The binder, an antibody Fv, covers a highly charged surface of the protein with UniProt accession F1RD40, where loops and short helices lie beside a few strands.

Target sequence: FNISVQSGYEAISQELCVVTCLKDLTSVVDIKTSSRPAMIGSLTDGSTETFWESGDEDKNKTKSITISCVKGINASYVSVHVDNSRDIGNKVTSMIFLCGKAVEDLCRIKQIDLDSRHMGWVTSELPGGDHHVIKIELKGPENTLRVRQVKVLGWKEGESIKIAGQISASVAQQKNCEA

Starting design: VH: QVQLVQSGAEVKKPGASVKVSCKASGYTFTDYDINWVRQATGQGLEWMGWMNPYSGSTYYAQKFQGRVTMTRNTSISTAYMELSSLRSEDTAVYYCAREAWDYNYFDYWGQGTTVTVSS VL: QSVLTQPPSVSAAPGQKVTISCSGSSSNIGDNYVSWYQQLPGTAPKLLIYDNNKRPSGIPDRFSGSKSGTSATLGITGLQTGDEADYYCGTWDSSLSAGYVFGGGTKLTVL

The two are predicted to dock like this:
């Protein structure tokens, strides 16, 4: 994961520093899976020991997790935890991140390919702007795949911003919010 | 405006085949699966299968495996369902329905095509 | 008997409320999203509720959906004579012959 810091490239900005602390917004967004919605709780329970496993409801279509934000919720990062070392018959080897204003109007942000032994978090920075929907398309070599956690990091409109050192994107992974 | 317009009524003898067409307009045809659902007179709805217009991939309900073929012609945004070896029990109204972008519900339906199989 | 069980008919007066039940199993309603369809006499079905409880654009909020365990419920308040129709629940069934299934349908009469 990348930390962006208002660096020494501007050596010292002594006049004004702004720090925005990202919050975990996972509990205030709507999460839909392409199949087995009864297992969605495993994505948001804070445990990497539980999992959502895709179901035959997907057919041979793209498996996905879709996140919808209401007005006032601004997602900056989405993170997905997979464990290909444990989920041998349910691996995830590719993730495509998309966002936009509506499900039918999504733009591809990036693709992240994972090796067959990947274990851990996969994080995508989301572009700034007015997007309400984030979609994660998942691919693997088997008919089913598993995801163990999802987190959404961002900020809510109307929250106070403490002014400190300037830190660009990835604040939650940066942890440079100063009091 | 999304619209699905189906071909007209058909009368067939047992053992024949029928091919019903479903022309889509008002959206990008290849982005949404087409499902086929039938309804015998005075009966409920019975799902027959789906077809992906982008790839041509299909999935058929077990009951119709071996008798149904679902196809498309993307240049005219048209889906087709062909049912072979017709029996009197196949007499029904046949609907095409667009599967929503986020799967497994049908947000737009054709007007239906009556197929009558009589000896 | 349909895989999903609905009452064959329900009735109520204009302005009243009705509920229509849909009973299934863990392999269908329990594990999967439920949708509801309205079929007015002589017409094709029309989507009324998706994802258990969501309304497509153009469907008034007097129509509502809910799901508990292996049962789903369609609620209709402020009944109008134009609501006389057949109502079907539908969902994916992950059992041996996996596929989409509909309930047997419920005829609503507005007296």

All structures and outcomes here come from computation, and none has been measured. Numbering is sequential along each chain, and binder residues are marked heavy or light.

At the start, heavy D33 and E99 form salt bridges with target K61, and heavy E99 also pairs with target K59. Heavy D102 and light D51 pair with target K32, while light W92 lies against target D56, E57 and K59. Each mutant is made from the best design so far, called the parent, and compared with it.

The first mutant is heavy E99→Y / light W92→H. It replaces the glutamate bridging target K59 and K61 and the tryptophan that hydrogen-bonds to target D56. Predicted affinity falls sharply, and the mutant cannot be placed reliably on the target. Losing a charge partner and a broad ring together probably undermines the site, though their shares cannot be separated.

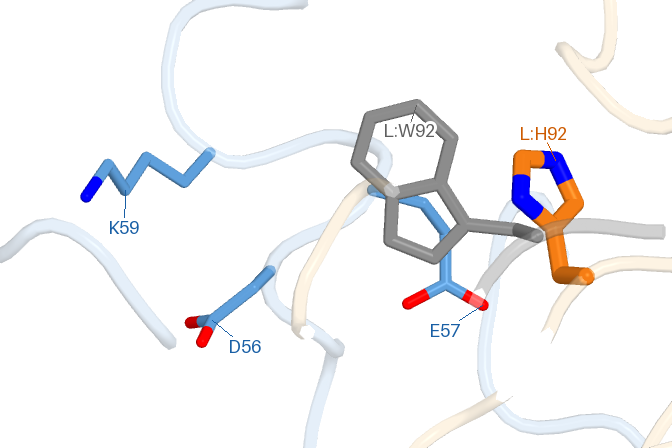
Light W92→H beside target D56, E57 and K59, with the old side chain gray, the new one orange and target residues blue. Here and below, any dashes link polar atoms that lie close in one sampled model; the text goes by what most predictions agree on, which may be fewer bonds.

Heavy S57→D / A100→R changes a serine that grazes target N60 and an alanine with no lasting contact. Predicted binding is stronger, and the mutant becomes the parent. Heavy D57 hydrogen-bonds to target N60, while heavy R100 makes a backbone hydrogen bond with target K61 and rests against target V103. Aspartate is a good acceptor for an asparagine amide, but either edit could account for the gain.

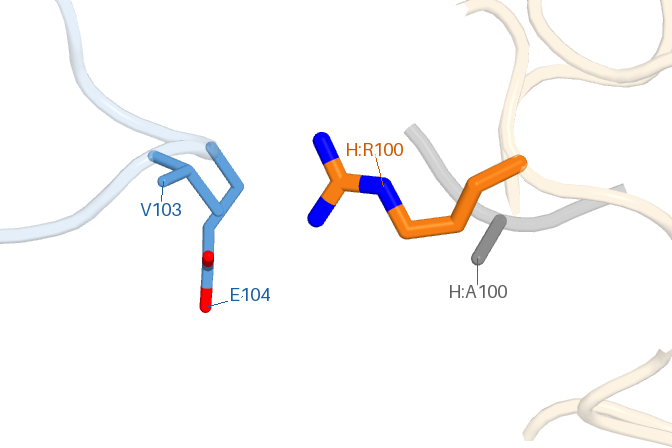
Heavy A100→R with target V103 and E104.

In heavy S55→T / R100→G / light D31→E, the serine has no steady partner, the arginine contacts target K61 and V103, and the aspartate brushes target R36, P37 and A38. The set is predicted to be neutral, so the parent stays. The longer light E31 forms a salt bridge with target R36 and a backbone hydrogen bond with target A38, and heavy T55 just reaches target N60. Glycine gives up most of the arginine's contact, so gains and losses may cancel.

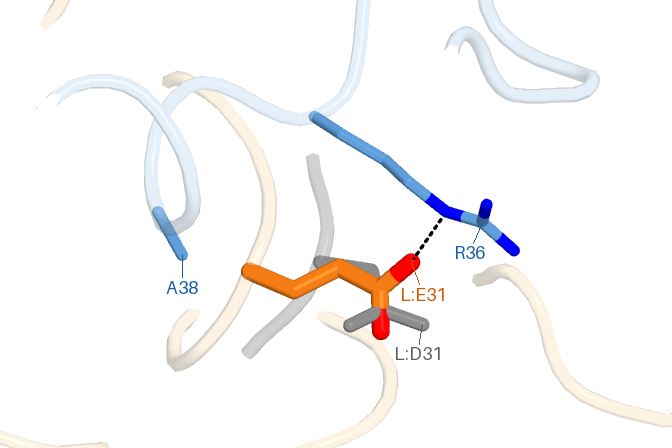
Light D31→E with target R36 and A38.

Heavy T28→R / R100→G / light S97→D removes the same arginine from target K61 and V103 and changes two residues without stable contacts. Computed binding is essentially unchanged, and the edits are dropped. None of the new residues engages the target, suggesting that the arginine's contacts are dispensable.

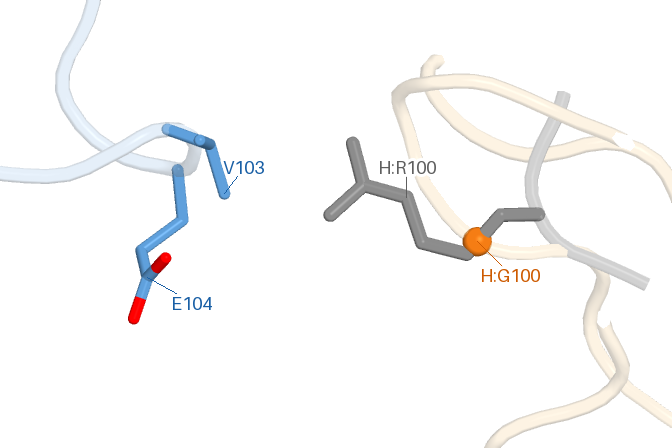
Heavy R100→G with target V103 and E104.

Heavy Y59→H / R100→D replaces a tyrosine that has no steady contact and reverses the charge of the residue touching target K61 and V103. Predicted affinity rises slightly, and both edits are kept. Heavy D100 retains the backbone hydrogen bond with target K61 but leaves target V103, and heavy H59 finds no partner. An acid may suit the nearby target lysines a little better than arginine does.

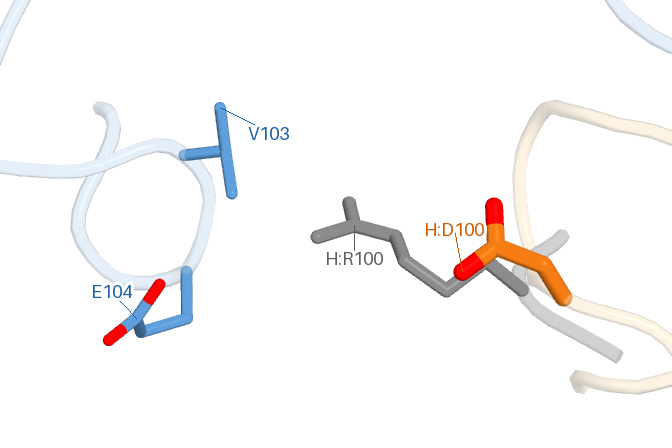
Heavy R100→D with target V103 and E104.

Next comes heavy H59→Y / D100→G / N104→Q. The histidine is unengaged, the aspartate bonds to target K61, and the asparagine lies against target E57 and hydrogen-bonds to its backbone. The combination is predicted to weaken binding greatly and is discarded. Heavy Q104 bonds instead to the backbone of target S34, the binder shifts, and heavy E99 loses its salt bridge with target K59, which heavy Y59 now touches. This rearrangement is the likely cost, but it cannot be assigned to one edit.

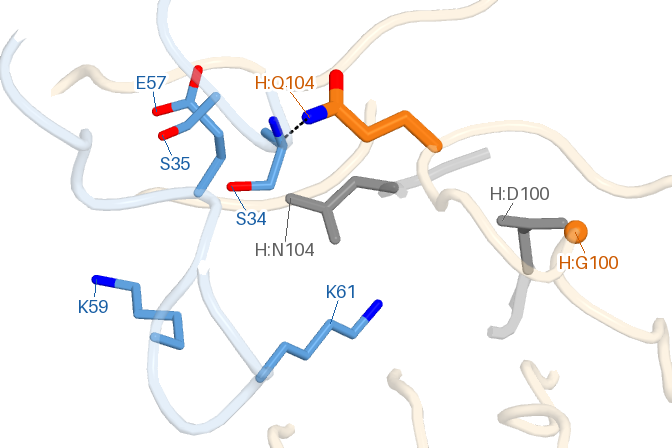
Heavy N104→Q / D100→G with target S34, S35, E57, K59 and K61.

Heavy H59→Y / D100→G / light G99→H again replaces the aspartate bonded to target K61, along with two residues lacking regular contacts. Computed binding goes far down, and the parent stands. No dependable bound structure emerges, so contacts offer no explanation. One possibility is that the light loop has no room for a ring in place of glycine.

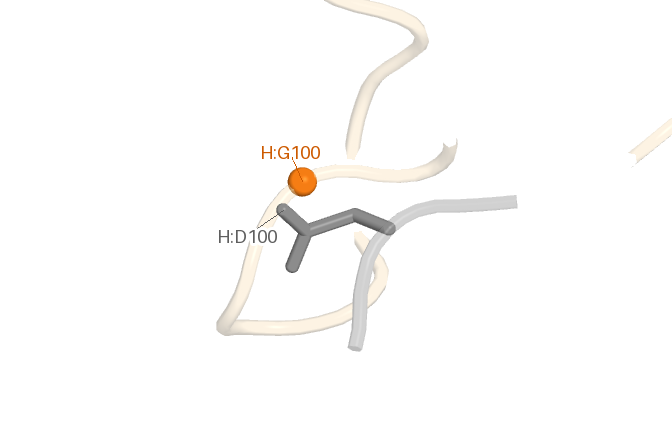
Heavy D100→G, with no target residue near enough to draw.

Light D51→E / W92→Y lengthens an acid that now only skims target K32 and replaces the tryptophan covering target D56, E57 and K59. The pair is predicted to be strongly deleterious and is not kept. The binder's position is again uncertain. Both mutants lacking light W92 fare badly, hinting that smaller rings cannot replace its indole, although each carries a second edit.

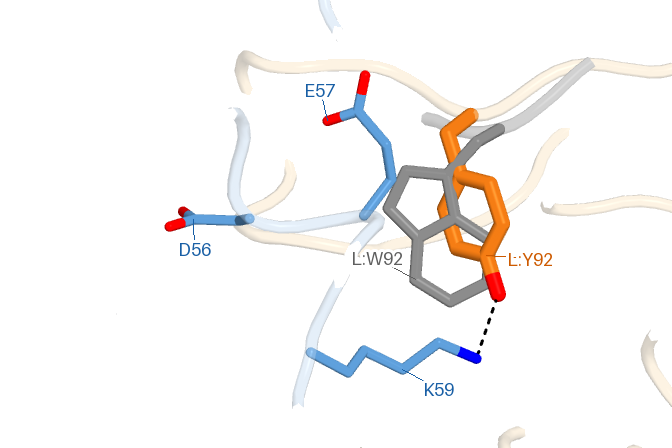
Light W92→Y with target D56, E57 and K59.

Heavy H59→W / D100→G exchanges the unengaged histidine and the aspartate bonded to target K61. Predicted affinity rises, giving a new parent. Neither new residue holds the target, but heavy D33 switches its salt bridge from target K59 to K61, and heavy W101 settles against target V103. The benefit appears indirect, perhaps through a change in loop shape. Heavy G100 alone is thus unlikely to explain the earlier large losses.

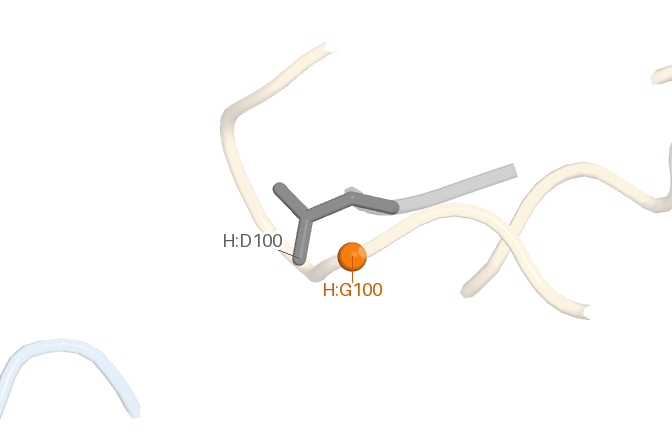
Heavy D100→G, with no target residue within drawing range.

In heavy W59→Y / light N32→K / S35→H, only the asparagine has a steady contact, resting against target E57. Computed binding goes up, and all three edits carry forward. Light K32 forms salt bridges with target D56 and E57, the likeliest source of the gain. It also approaches the positive target R36, but a new salt bridge from light D31 to that arginine may ease the repulsion.

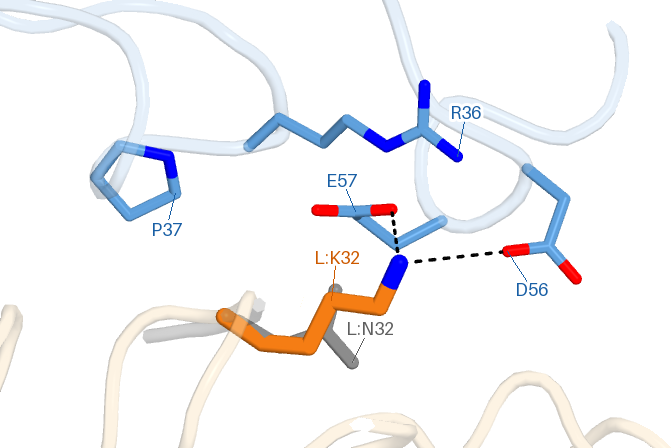
Light N32→K with target R36, P37, D56 and E57.

Heavy N104→Q / light H35→R / Y100→V alters an asparagine now in only faint contact with target S34, E57 and K59, plus two residues without target partners. Predicted binding is about the same, and the parent is retained. Heavy Q104 bonds to the backbone of target S34 and lies against target E57, possibly offsetting a lost salt bridge between heavy E99 and target K61. Glutamine here can evidently be tolerated in some settings.

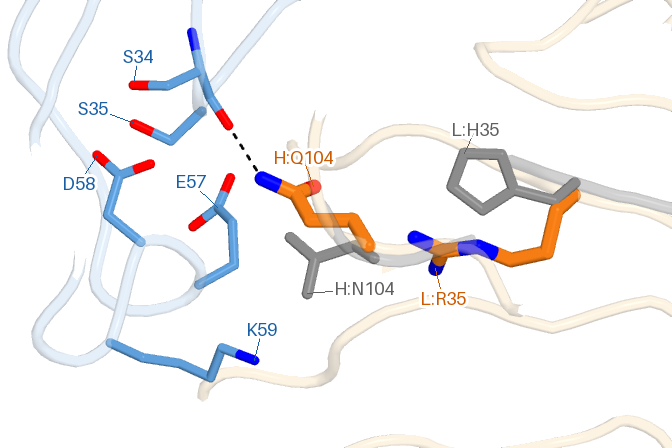
Heavy N104→Q / light H35→R with target S34, S35, E57, D58 and K59.

Heavy D31→N / light K32→H / H35→S replaces the lysine paired with target D56 and E57 and two residues with no lasting contact. Predicted affinity falls, so the edits are dropped. Light H32 touches and hydrogen-bonds to target E57 but forms neither salt bridge. Histidine, shorter and mostly uncharged, is probably a poorer match for these acids.

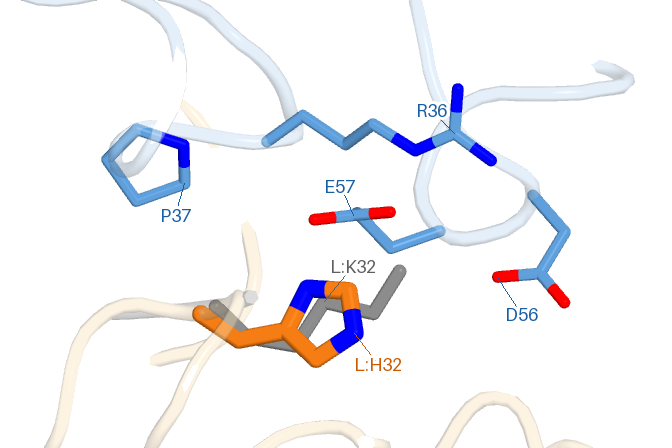
Light K32→H with target R36, P37, D56 and E57.

Heavy Y105→F / light K32→N / H35→S changes a tyrosine grazing target K32, the lysine bridging target D56 and E57, and the unengaged histidine. Predicted binding is weaker, and the parent stays. Heavy F105 remains marginal, while light N32 rests on target E57 without salt bridges. Lost charge pairing is again the likely cause, though both mutants that remove the lysine also remove light H35.

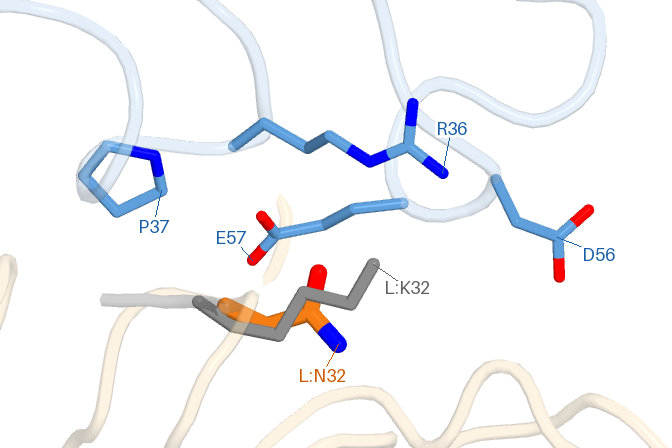
Light K32→N with target R36, P37, D56 and E57.

In heavy D31→S / N35→H / W101→L / N104→P / light Y100→V, the tryptophan lies against target V103 and bonds to its backbone, and heavy N104 brushes target S34, E57 and K59. The other three have no steady partners. The set is predicted to strengthen binding and becomes the parent. Heavy L101 keeps contact with target V103, and heavy P104 rests on target E57. Heavy Y103 leaves target K61 and T62 to hydrogen-bond with target E57. Proline may steady the loop in a useful shape, but no edit is isolated.

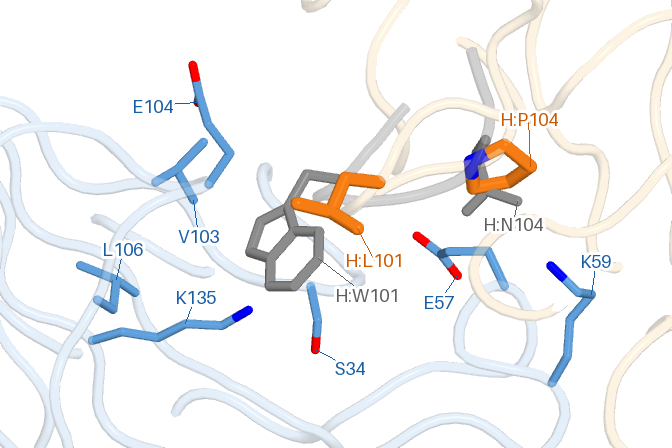
Heavy W101→L / N104→P with target S34, E57, K59, V103, E104, L106 and K135.

Heavy L101→F changes only the leucine touching target V103. Predicted affinity rises, and the edit is kept. The phenylalanine contacts target K32, T66, V103, L106 and K135 and makes a backbone hydrogen bond with target K32, while heavy D102 gains a hydrogen bond to target S64. The flat ring probably fills the space among these nonpolar groups and lysine stems better than leucine does.

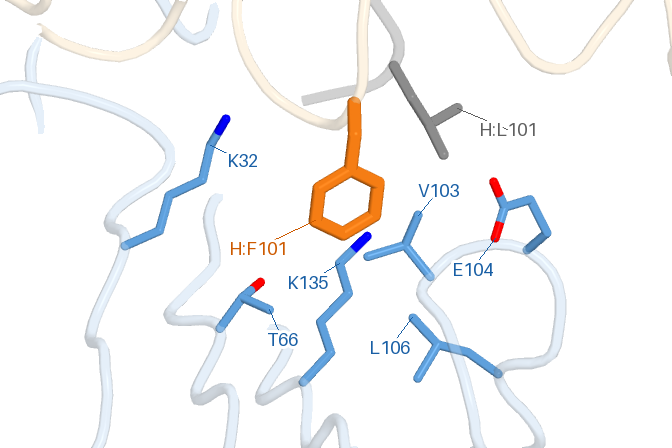
Heavy L101→F with target K32, T66, V103, E104, L106 and K135.

This mutant is the best design overall, with a confidently modelled interface and far stronger predicted binding than the start. It carries heavy D31→S / N35→H / S57→D / A100→G / W101→F / N104→P and light N32→K / S35→H / Y100→V, with heavy position 59 back at tyrosine.

Final design: VH: QVQLVQSGAEVKKPGASVKVSCKASGYTFTSYDIHWVRQATGQGLEWMGWMNPYSGDTYYAQKFQGRVTMTRNTSISTAYMELSSLRSEDTAVYYCAREGFDYPYFDYWGQGTTVTVSS VL: QSVLTQPPSVSAAPGQKVTISCSGSSSNIGDKYVHWYQQLPGTAPKLLIYDNNKRPSGIPDRFSGSKSGTSATLGITGLQTGDEADYYCGTWDSSLSAGVVFGGGTKLTVL

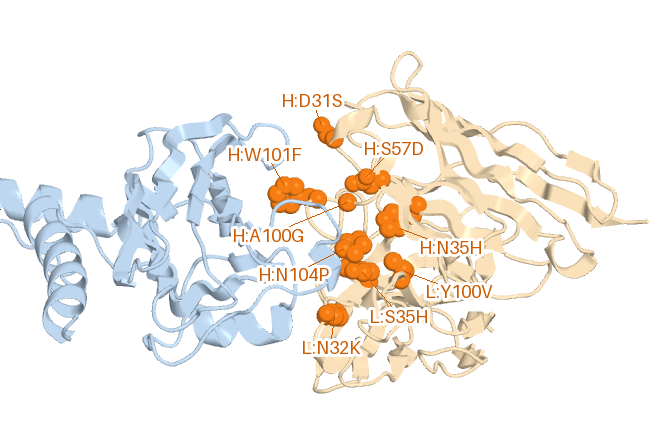
The final complex, with the target pale blue, the binder pale orange and side chains that differ from the start as orange spheres.

Against this target, the predictions favor matching charges patch by patch. Acids at heavy 33 and 99 meet target K59 and K61, and those at heavy 102, light 31 and light 51 meet target K135, R36 and K32, respectively. Lysine at light 32 serves target D56 and E57, and light K54 pairs with target D30. Polar residues at heavy 52 and 57 hydrogen-bond to target N60.

They also favor rings between these charges: tryptophan at light 92 and heavy 50, tyrosine at light 33, and heavy Y103 and P104 against target E57. Phenylalanine over leucine at heavy 101, facing target V103 and L106, is the one preference shown by a single edit. Heavy 100 needs no side chain. The changes to avoid, all inferred from combined edits, are removing the charge at heavy 99 or light 32, shrinking light W92, and adding bulk at light G99.